Student: The target is a HAD-IA family hydrolase from Acidimicrobiia: MELSALVFDFDGLLLDTETSAFTTAAEVFAAHRVTLDRRWWLSIIGTADHPHWSEVLEAQLGGPLPDRETVLAERIERHRALIAAEAVRPGIVELLDEADAAGVPCAVASSSPRRWVDGHLERLGLRPRFAAVCSRDDVAPGRTKPAPDLFTAACGALGVDPPTAVALEDSAPGVAAALAAGMRVVGVPAGLTAEADLSAAHLVVPTLAGVSLGQLRQLVNP

The starting minibinder is: SLEDFLENLKDFFEDDLDFAVIVQILEDIFKNNPDGEEFFEDFFDGNDPSDIFDNSDAFDDFLDSSSISSSTRRALRRLFRLIHSVASPRKPP

Co-folded model of the target and the binder:
Amino acid sequence: MELSALVFDFDGLLLDTETSAFTTAAEVFAAHRVTLDRRWWLSIIGTADHPHWSEVLEAQLGGPLPDRETVLAERIERHRALIAAEAVRPGIVELLDEADAAGVPCAVASSSPRRWVDGHLERLGLRPRFAAVCSRDDVAPGRTKPAPDLFTAACGALGVDPPTAVALEDSAPGVAAALAAGMRVVGVPAGLTAEADLSAAHLVVPTLAGVSLGQLRQLVNP
Amino acid sequence: SLEDFLENLKDFFEDDLDFAVIVQILEDIFKNNPDGEEFFEDFFDGNDPSDIFDNSDAFDDFLDSSSISSSTRRALRRLFRLIHSVASPRKPP
């Protein structure tokens, strides 16, 4: 089979949006002489039914956070400032260049809202590199990852058959979603998610730096 | 309306819980500063909710000209800076 498309996750794959979320919250904990539990933080990523980290902090302090509004507002500002200064992750531009040269279209499939994804793609100068962006807004409520719907939509928008396309993901729910869509999957457990078990993916690499389109072609021609 | 504004703001957040923090901050401002809710009602009588995202001068001008207390003005300016930073990502370095 010929490689027909690359479909990229956004958060944690194209752009590290999670490390700064953790570190800025952890700085607030440290300013109050307590430690934010990294294991707890990793356990709640992608879940809906958990307390906000400020509630966890307040429980540890035994009362309300002093100057709570200012502290929370400043943390959100710091988080957004750090993300706004982030460059695209290593290997992405090179892989997009190879795909362009080979006539292999690229798309984004993200559980995040459209404005979040498009805003950062435009900031990075990368929006034109993607023939399609499929976001939370493009699927029914509750049908984000690990449901296959985002990846199925991306393949549909590109007019490609999922078994001939390769998904690139940094998370276990994302790998599961791509597999459920019938795609081949590269897992890239890096940054905050470096310890994620992505062994269900067809290929796992610590970085896309040095990963070639030729390697990805082998996934659709095993 | 404030409700329309909040619905538009939600789309700029990856994490619904961080959006909920913004809503909670707004509710706390109203609780601690009784003139704050009237300020927003007055603002939206004369302005489209999207102006907060698209026209920072309109919000600042209205804020500076209003008869609200200095504590309310300070709280709203802080909230406005936060909202604007969320809705208008900074240019790359």

Tutor: Every structure and binding outcome here is computed, not measured.

Student: Is the binder change R81N neutral as far as binding goes?

Tutor: Yes, it is predicted to be about neutral. R81, in binder helix 5, only grazes target E77, so it probably contributes little. The variant's pose is uncertain, and the start remains the working design.

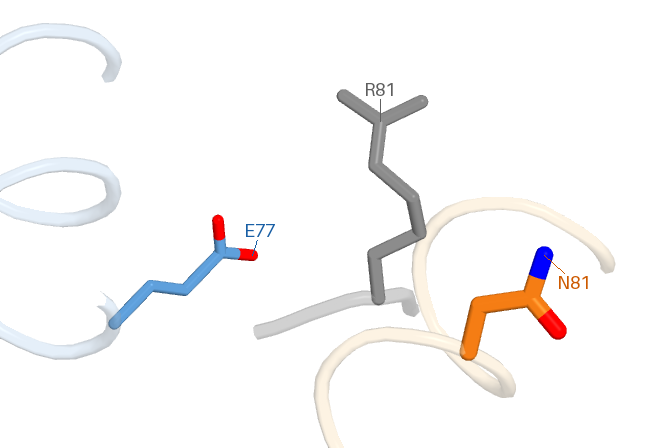
R81N near target E77, with the old side chain gray, the new one orange and target residues blue. Here and below, any dashes link polar atoms that lie close in one sampled model; the text follows the consensus of the predictions, so the two can differ.

Student: Is a variant with I25R, D28K and V86E worth pursuing?

Tutor: No, it is predicted to bind worse, and we drop it. In helix 2, I25 packs against target E69 and A73, and D28 sits uncomfortably near the like-charged E69. V86, in helix 5, rests on target R80. The new charges look complementary, but two replace hydrophobic packing. With no reliable pose, we can't single out a culprit.

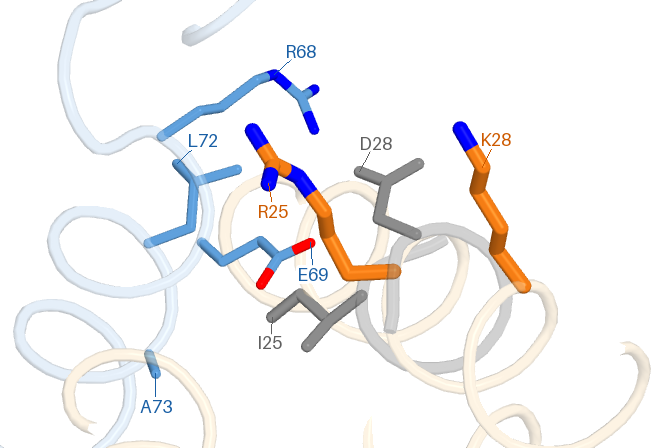
I25R and D28K with target R68, E69, L72 and A73.

Student: What does F12Y do to affinity?

Tutor: It raises predicted affinity and enters the working design. F12, in helix 1, packs against target R115 and makes a backbone hydrogen bond to target R80, whereas Y12 just brushes R115. That doesn't explain the gain, but the whole pose shifts: binder R78 trades a hydrogen bond to target T70 for a salt bridge with target E74, and D28 escapes its repulsion from E69.

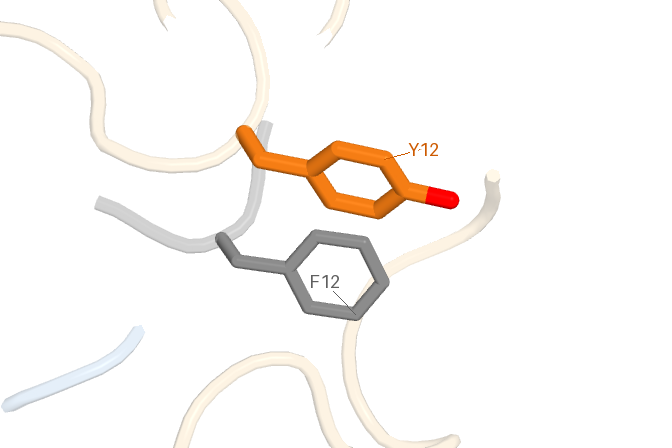
F12Y, with no target residue close enough to draw.

Student: True or false: D15K with I25M would cost some binding.

Tutor: True, predicted binding falls, so neither is kept. Loop residue D15 lightly touches target R136, where lysine could bring like charges together. I25 packs against target R68 and E69, and a longer, floppier methionine may fit less well. Both are guesses, as the new pose is unreliable.

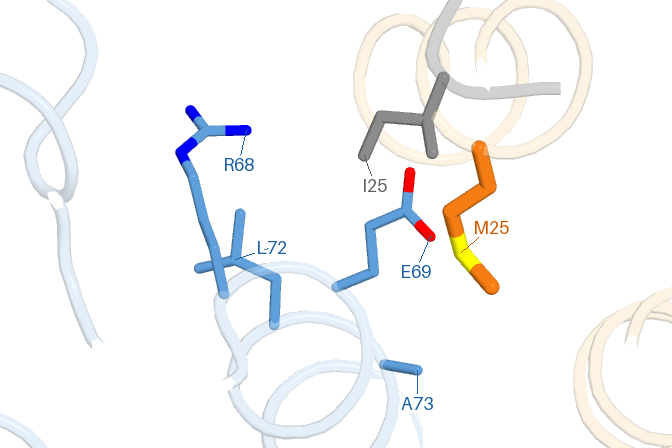
I25M with target R68, E69, L72 and A73.

Student: Is the combination of I25Y, L82Y and V86Q neutral?

Tutor: No, it is predicted to be highly detrimental and is discarded. I25 lies against target R68 and E69, L82 against target A73 and I76, and V86 against target R80. Swapping these aliphatic side chains for larger, more polar ones may disrupt the packing of helices 2 and 5, though no dependable pose emerges.

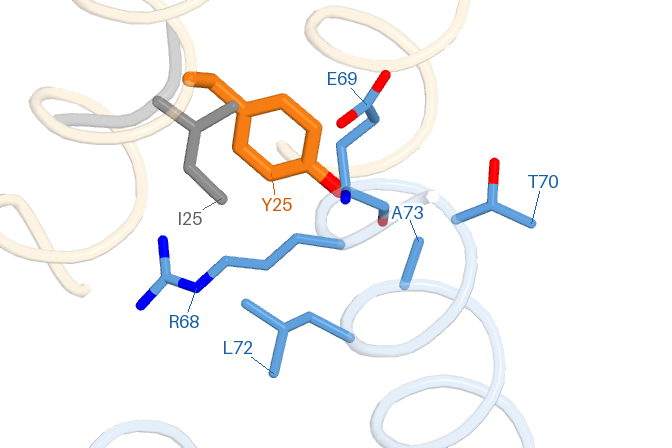
I25Y with target R68, E69, T70, L72 and A73.

Student: Is the N55Q and P93Q variant worth pursuing?

Tutor: Yes, it is predicted to bind better, and both carry forward. Neither position, in helix 4 and at the C-terminus, touches the target consistently before or after, so any effect seems indirect. The pose moves again. Binder D11 gains packing on target R115 and a backbone hydrogen bond with target W116, and binder E14 gains one to target R136, while R78 loses its salt bridge.

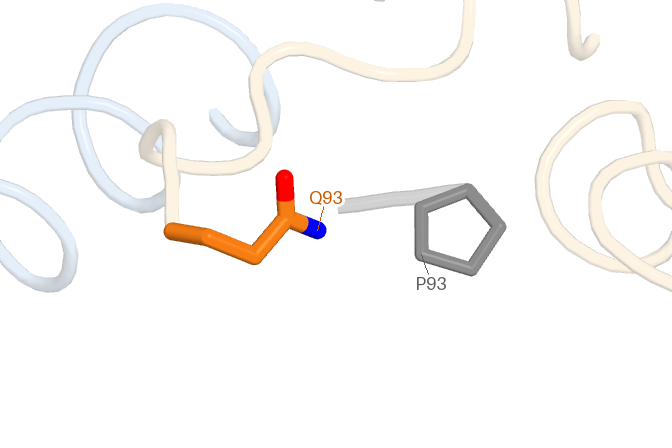
P93Q, with no target residue near enough to show.

Student: What do E14P, L17G and D28K together do to affinity?

Tutor: They raise it in the prediction, and all join the working design. In the loop before helix 2, P14 preserves E14's packing on target W116 and backbone bond to R136. G17 gives up most of L17's contact with target H52, while binder D18 and V21 settle against target I76. K28 turns repulsion from target E69 into a salt bridge. That is an appealing explanation, but D28K isn't tested alone and also appears in an earlier unfavorable combination.

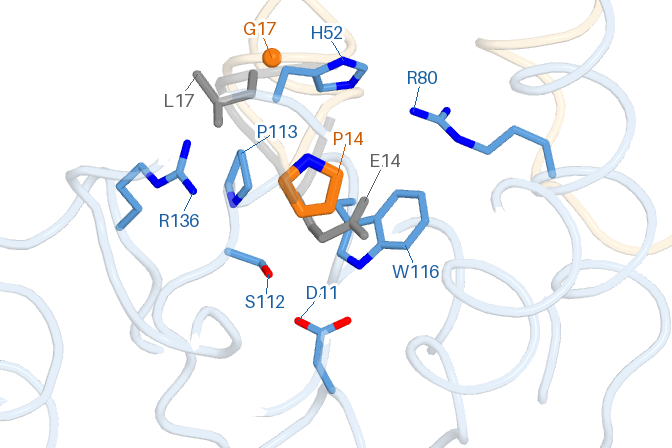
E14P and L17G with target D11, H52, R80, S112, P113, W116 and R136.

Student: True or false: K28R would cost some binding.

Tutor: False; predicted binding is retained. Arginine packs and pairs with target E69 as lysine does, suggesting either positive side chain serves. K28 stays.

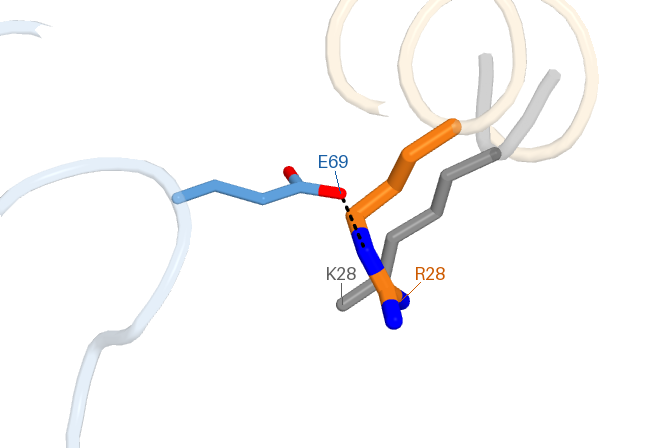
K28R beside target E69.

Student: Is S85D a neutral change?

Tutor: Yes, the prediction hardly moves. Neither side chain at this helix 5 position makes lasting contact with the target, so the added charge apparently finds no partner. We keep S85.

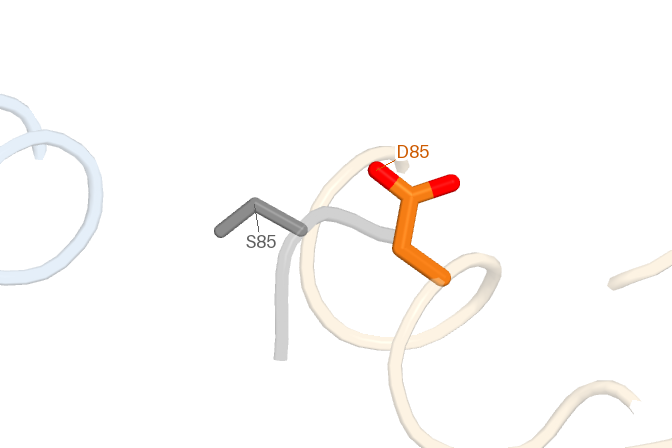
S85D, with no target residue within drawing range.

Student: Is a variant with N8P and D18T worth pursuing?

Tutor: No, it is expected to bind far worse and is set aside. N8 only skims target R115, but proline could distort helix 1. D18, in helix 2, hydrogen-bonds to target H52, forms a salt bridge with target R75 and packs against I76. Neutral threonine cannot supply that salt bridge. The pose becomes uncertain, and either change could be responsible.

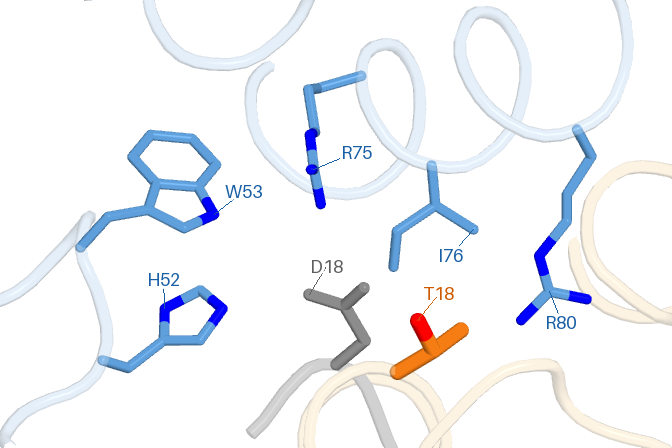
D18T with target H52, W53, R75, I76 and R80.

Student: What do Y12A and D16N do to affinity?

Tutor: They lower predicted affinity sharply, and neither is kept. By now Y12 hydrogen-bonds to target R115, packs against it and makes a backbone bond to R80. Alanine retains only packing on R115. D16, in helix 2, has a salt bridge with target R136, whereas N16 merely brushes target H52 and H79. Binder D15 takes over the bridge, but P14 loses its backbone bond to R136. The damage probably reflects this weakened network around the arginines.

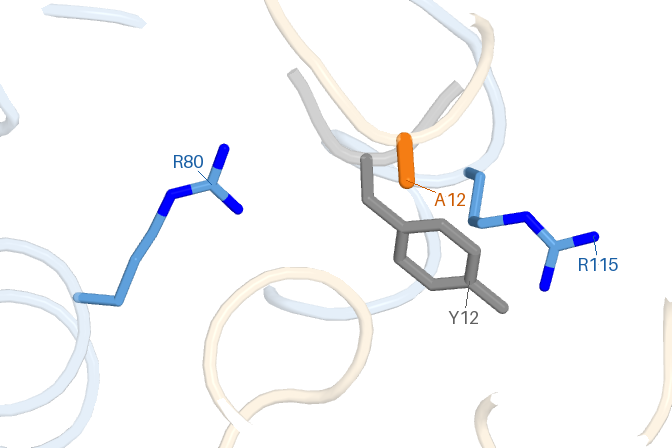
Y12A with target R80 and R115.

Student: True or false: L82Y with P89T would cost some binding.

Tutor: False; modelled binding is about the same. L82 has no persistent target contact at this stage, while Y82 packs against target R80 and A84 and hydrogen-bonds to target H120. In the tail, T89 grazes target G119 and E122, where P89 makes no regular contact. The extra contacts bring no clear gain, so the working design stands.

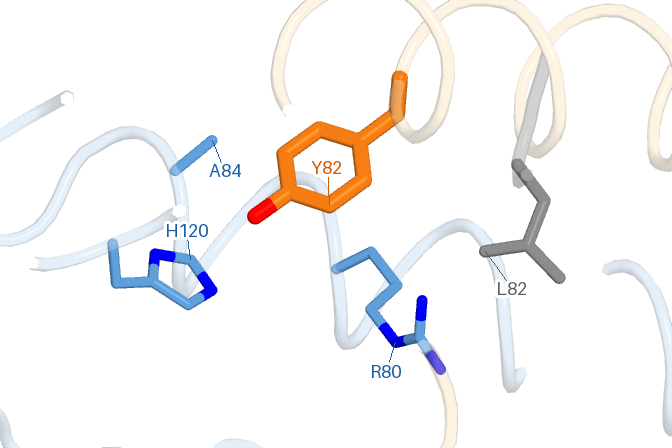
L82Y with target R80, A84 and H120.

Student: Is D18I a neutral change?

Tutor: No, it is predicted to be severely detrimental, with no trustworthy pose, so D18 stays. Isoleucine might seem suited to target I76, but it can neither hydrogen-bond to H52 nor pair with R75. This change comes alone, which suggests that the carboxylate matters greatly and fits the earlier result involving threonine.

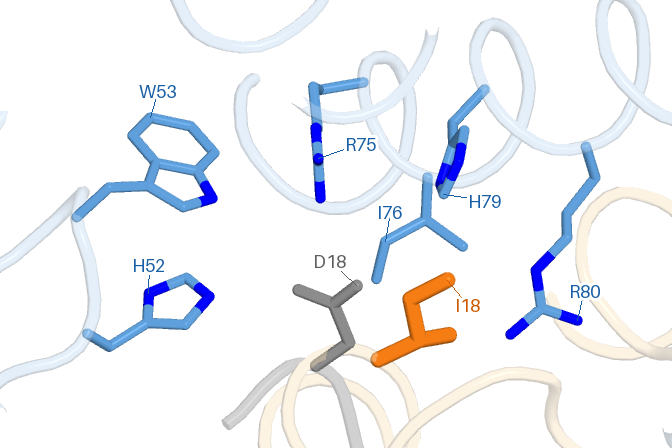
D18I with target H52, W53, R75, I76, H79 and R80.

Student: Is the F13R and V86K variant worth pursuing?

Tutor: No, it is predicted to bind much worse, and we leave it. F13, in the loop after helix 1, packs against target R80, which V86 also touches lightly. Two new positive charges near that arginine, plus the loss of an aromatic ring, are plausible causes, but the variant cannot be placed with confidence.

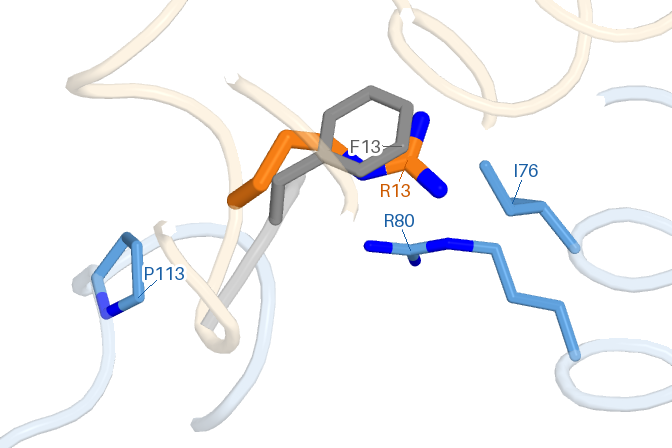
F13R with target I76, R80 and P113.

Student: What does P89I do to affinity?

Tutor: Nothing meaningful; predicted affinity holds steady. Isoleucine packs against target G119 and H120, where proline has no stable contact. As in the threonine variant, touching this patch brings no evident benefit, and P89 remains.

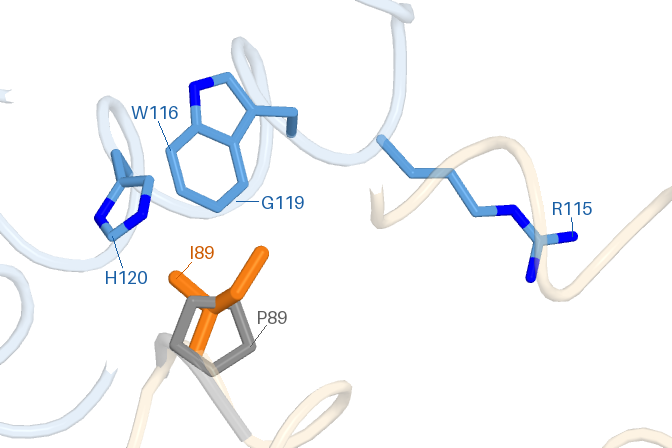
P89I with target R115, W116, G119 and H120.

Student: True or false: I25V with G46A would cost some binding.

Tutor: False; predicted binding improves, and both are adopted. V25 packs against target E69 as I25 does, with less bulk. Position 46 has no steady target contact either way, though alanine may stabilize helix 3. Elsewhere, binder F13, V86 and P89 gain packing on target I76, R80 and R123, respectively. The binder may seat better, but neither change can take sole credit.

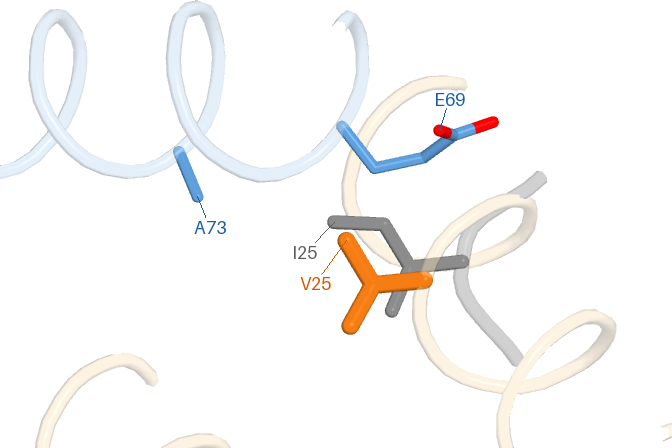
I25V with target E69 and A73.

Student: Is the combination of Q24S, P49N and R78S neutral?

Tutor: No, it is predicted to be beneficial and becomes the working design. In helix 2, Q24 hydrogen-bonds to target R68, while the shorter S24 bonds to E69 instead. Loop position 49 has no consistent target contact before or after, and R78S gives up only a glancing touch on target T70. Binder D11 gains packing on target P113, I22 on target I76, and S85 a hydrogen bond to target E77, while F13, K28 and V86 each lose some packing. The individual contributions remain unresolved.

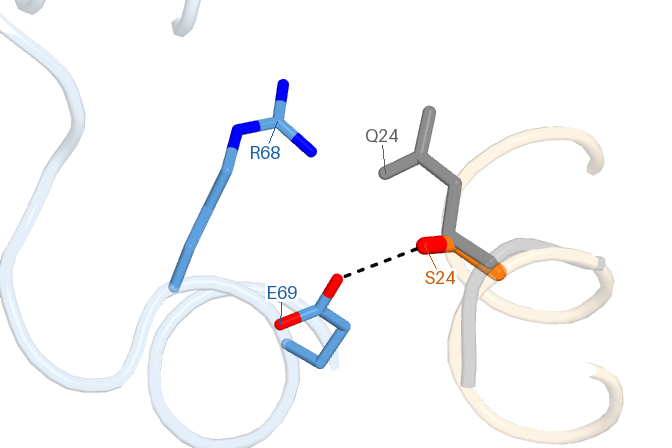
Q24S with target R68 and E69.

Student: Which design is best overall?

Tutor: That one, with a confidently modelled interface and far better predicted binding than the start. It carries F12Y, E14P, L17G, Q24S, I25V, D28K, G46A, P49N, N55Q, R78S and P93Q.

Its sequence is: SLEDFLENLKDYFPDDGDFAVIVSVLEKIFKNNPDGEEFFEDFFDANDNSDIFDQSDAFDDFLDSSSISSSTRRALRSLFRLIHSVASPRKPQ

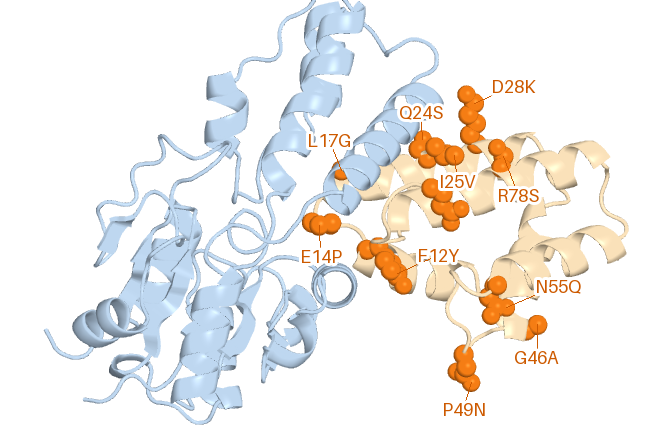
The final complex, with the target pale blue, the binder pale orange and side chains that differ from the start as orange spheres.

Student: What does this target want from a binder?

Tutor: The predictions favor acids facing its arginines: above all binder D18 at target R75 and H52, and probably D16 at R136. They favor aromatic side chains at 12 and 13, against target R115 and R80, with binder D11 and P14 adding backbone bonds to target W116 and R136.

Along the target helix from E69 to R80, they favor modest aliphatic side chains, as in binder V21, I22, V25, L82 and V86, with small hydrogen-bonding serines at 24 and 85. A positive residue at 28 suits E69, although that contact isn't steady in the final model. The binder's tail also rests on the target, with P89 at G119, H120 and R123, but the variants tried at 89 add nothing.

The predictions argue against removing D18's charge. More tentatively, since these changes come in groups, they discourage stripping Y12 and D16, placing positive charges near target R80, and putting long or bulky side chains at 25 or polar ones at 86.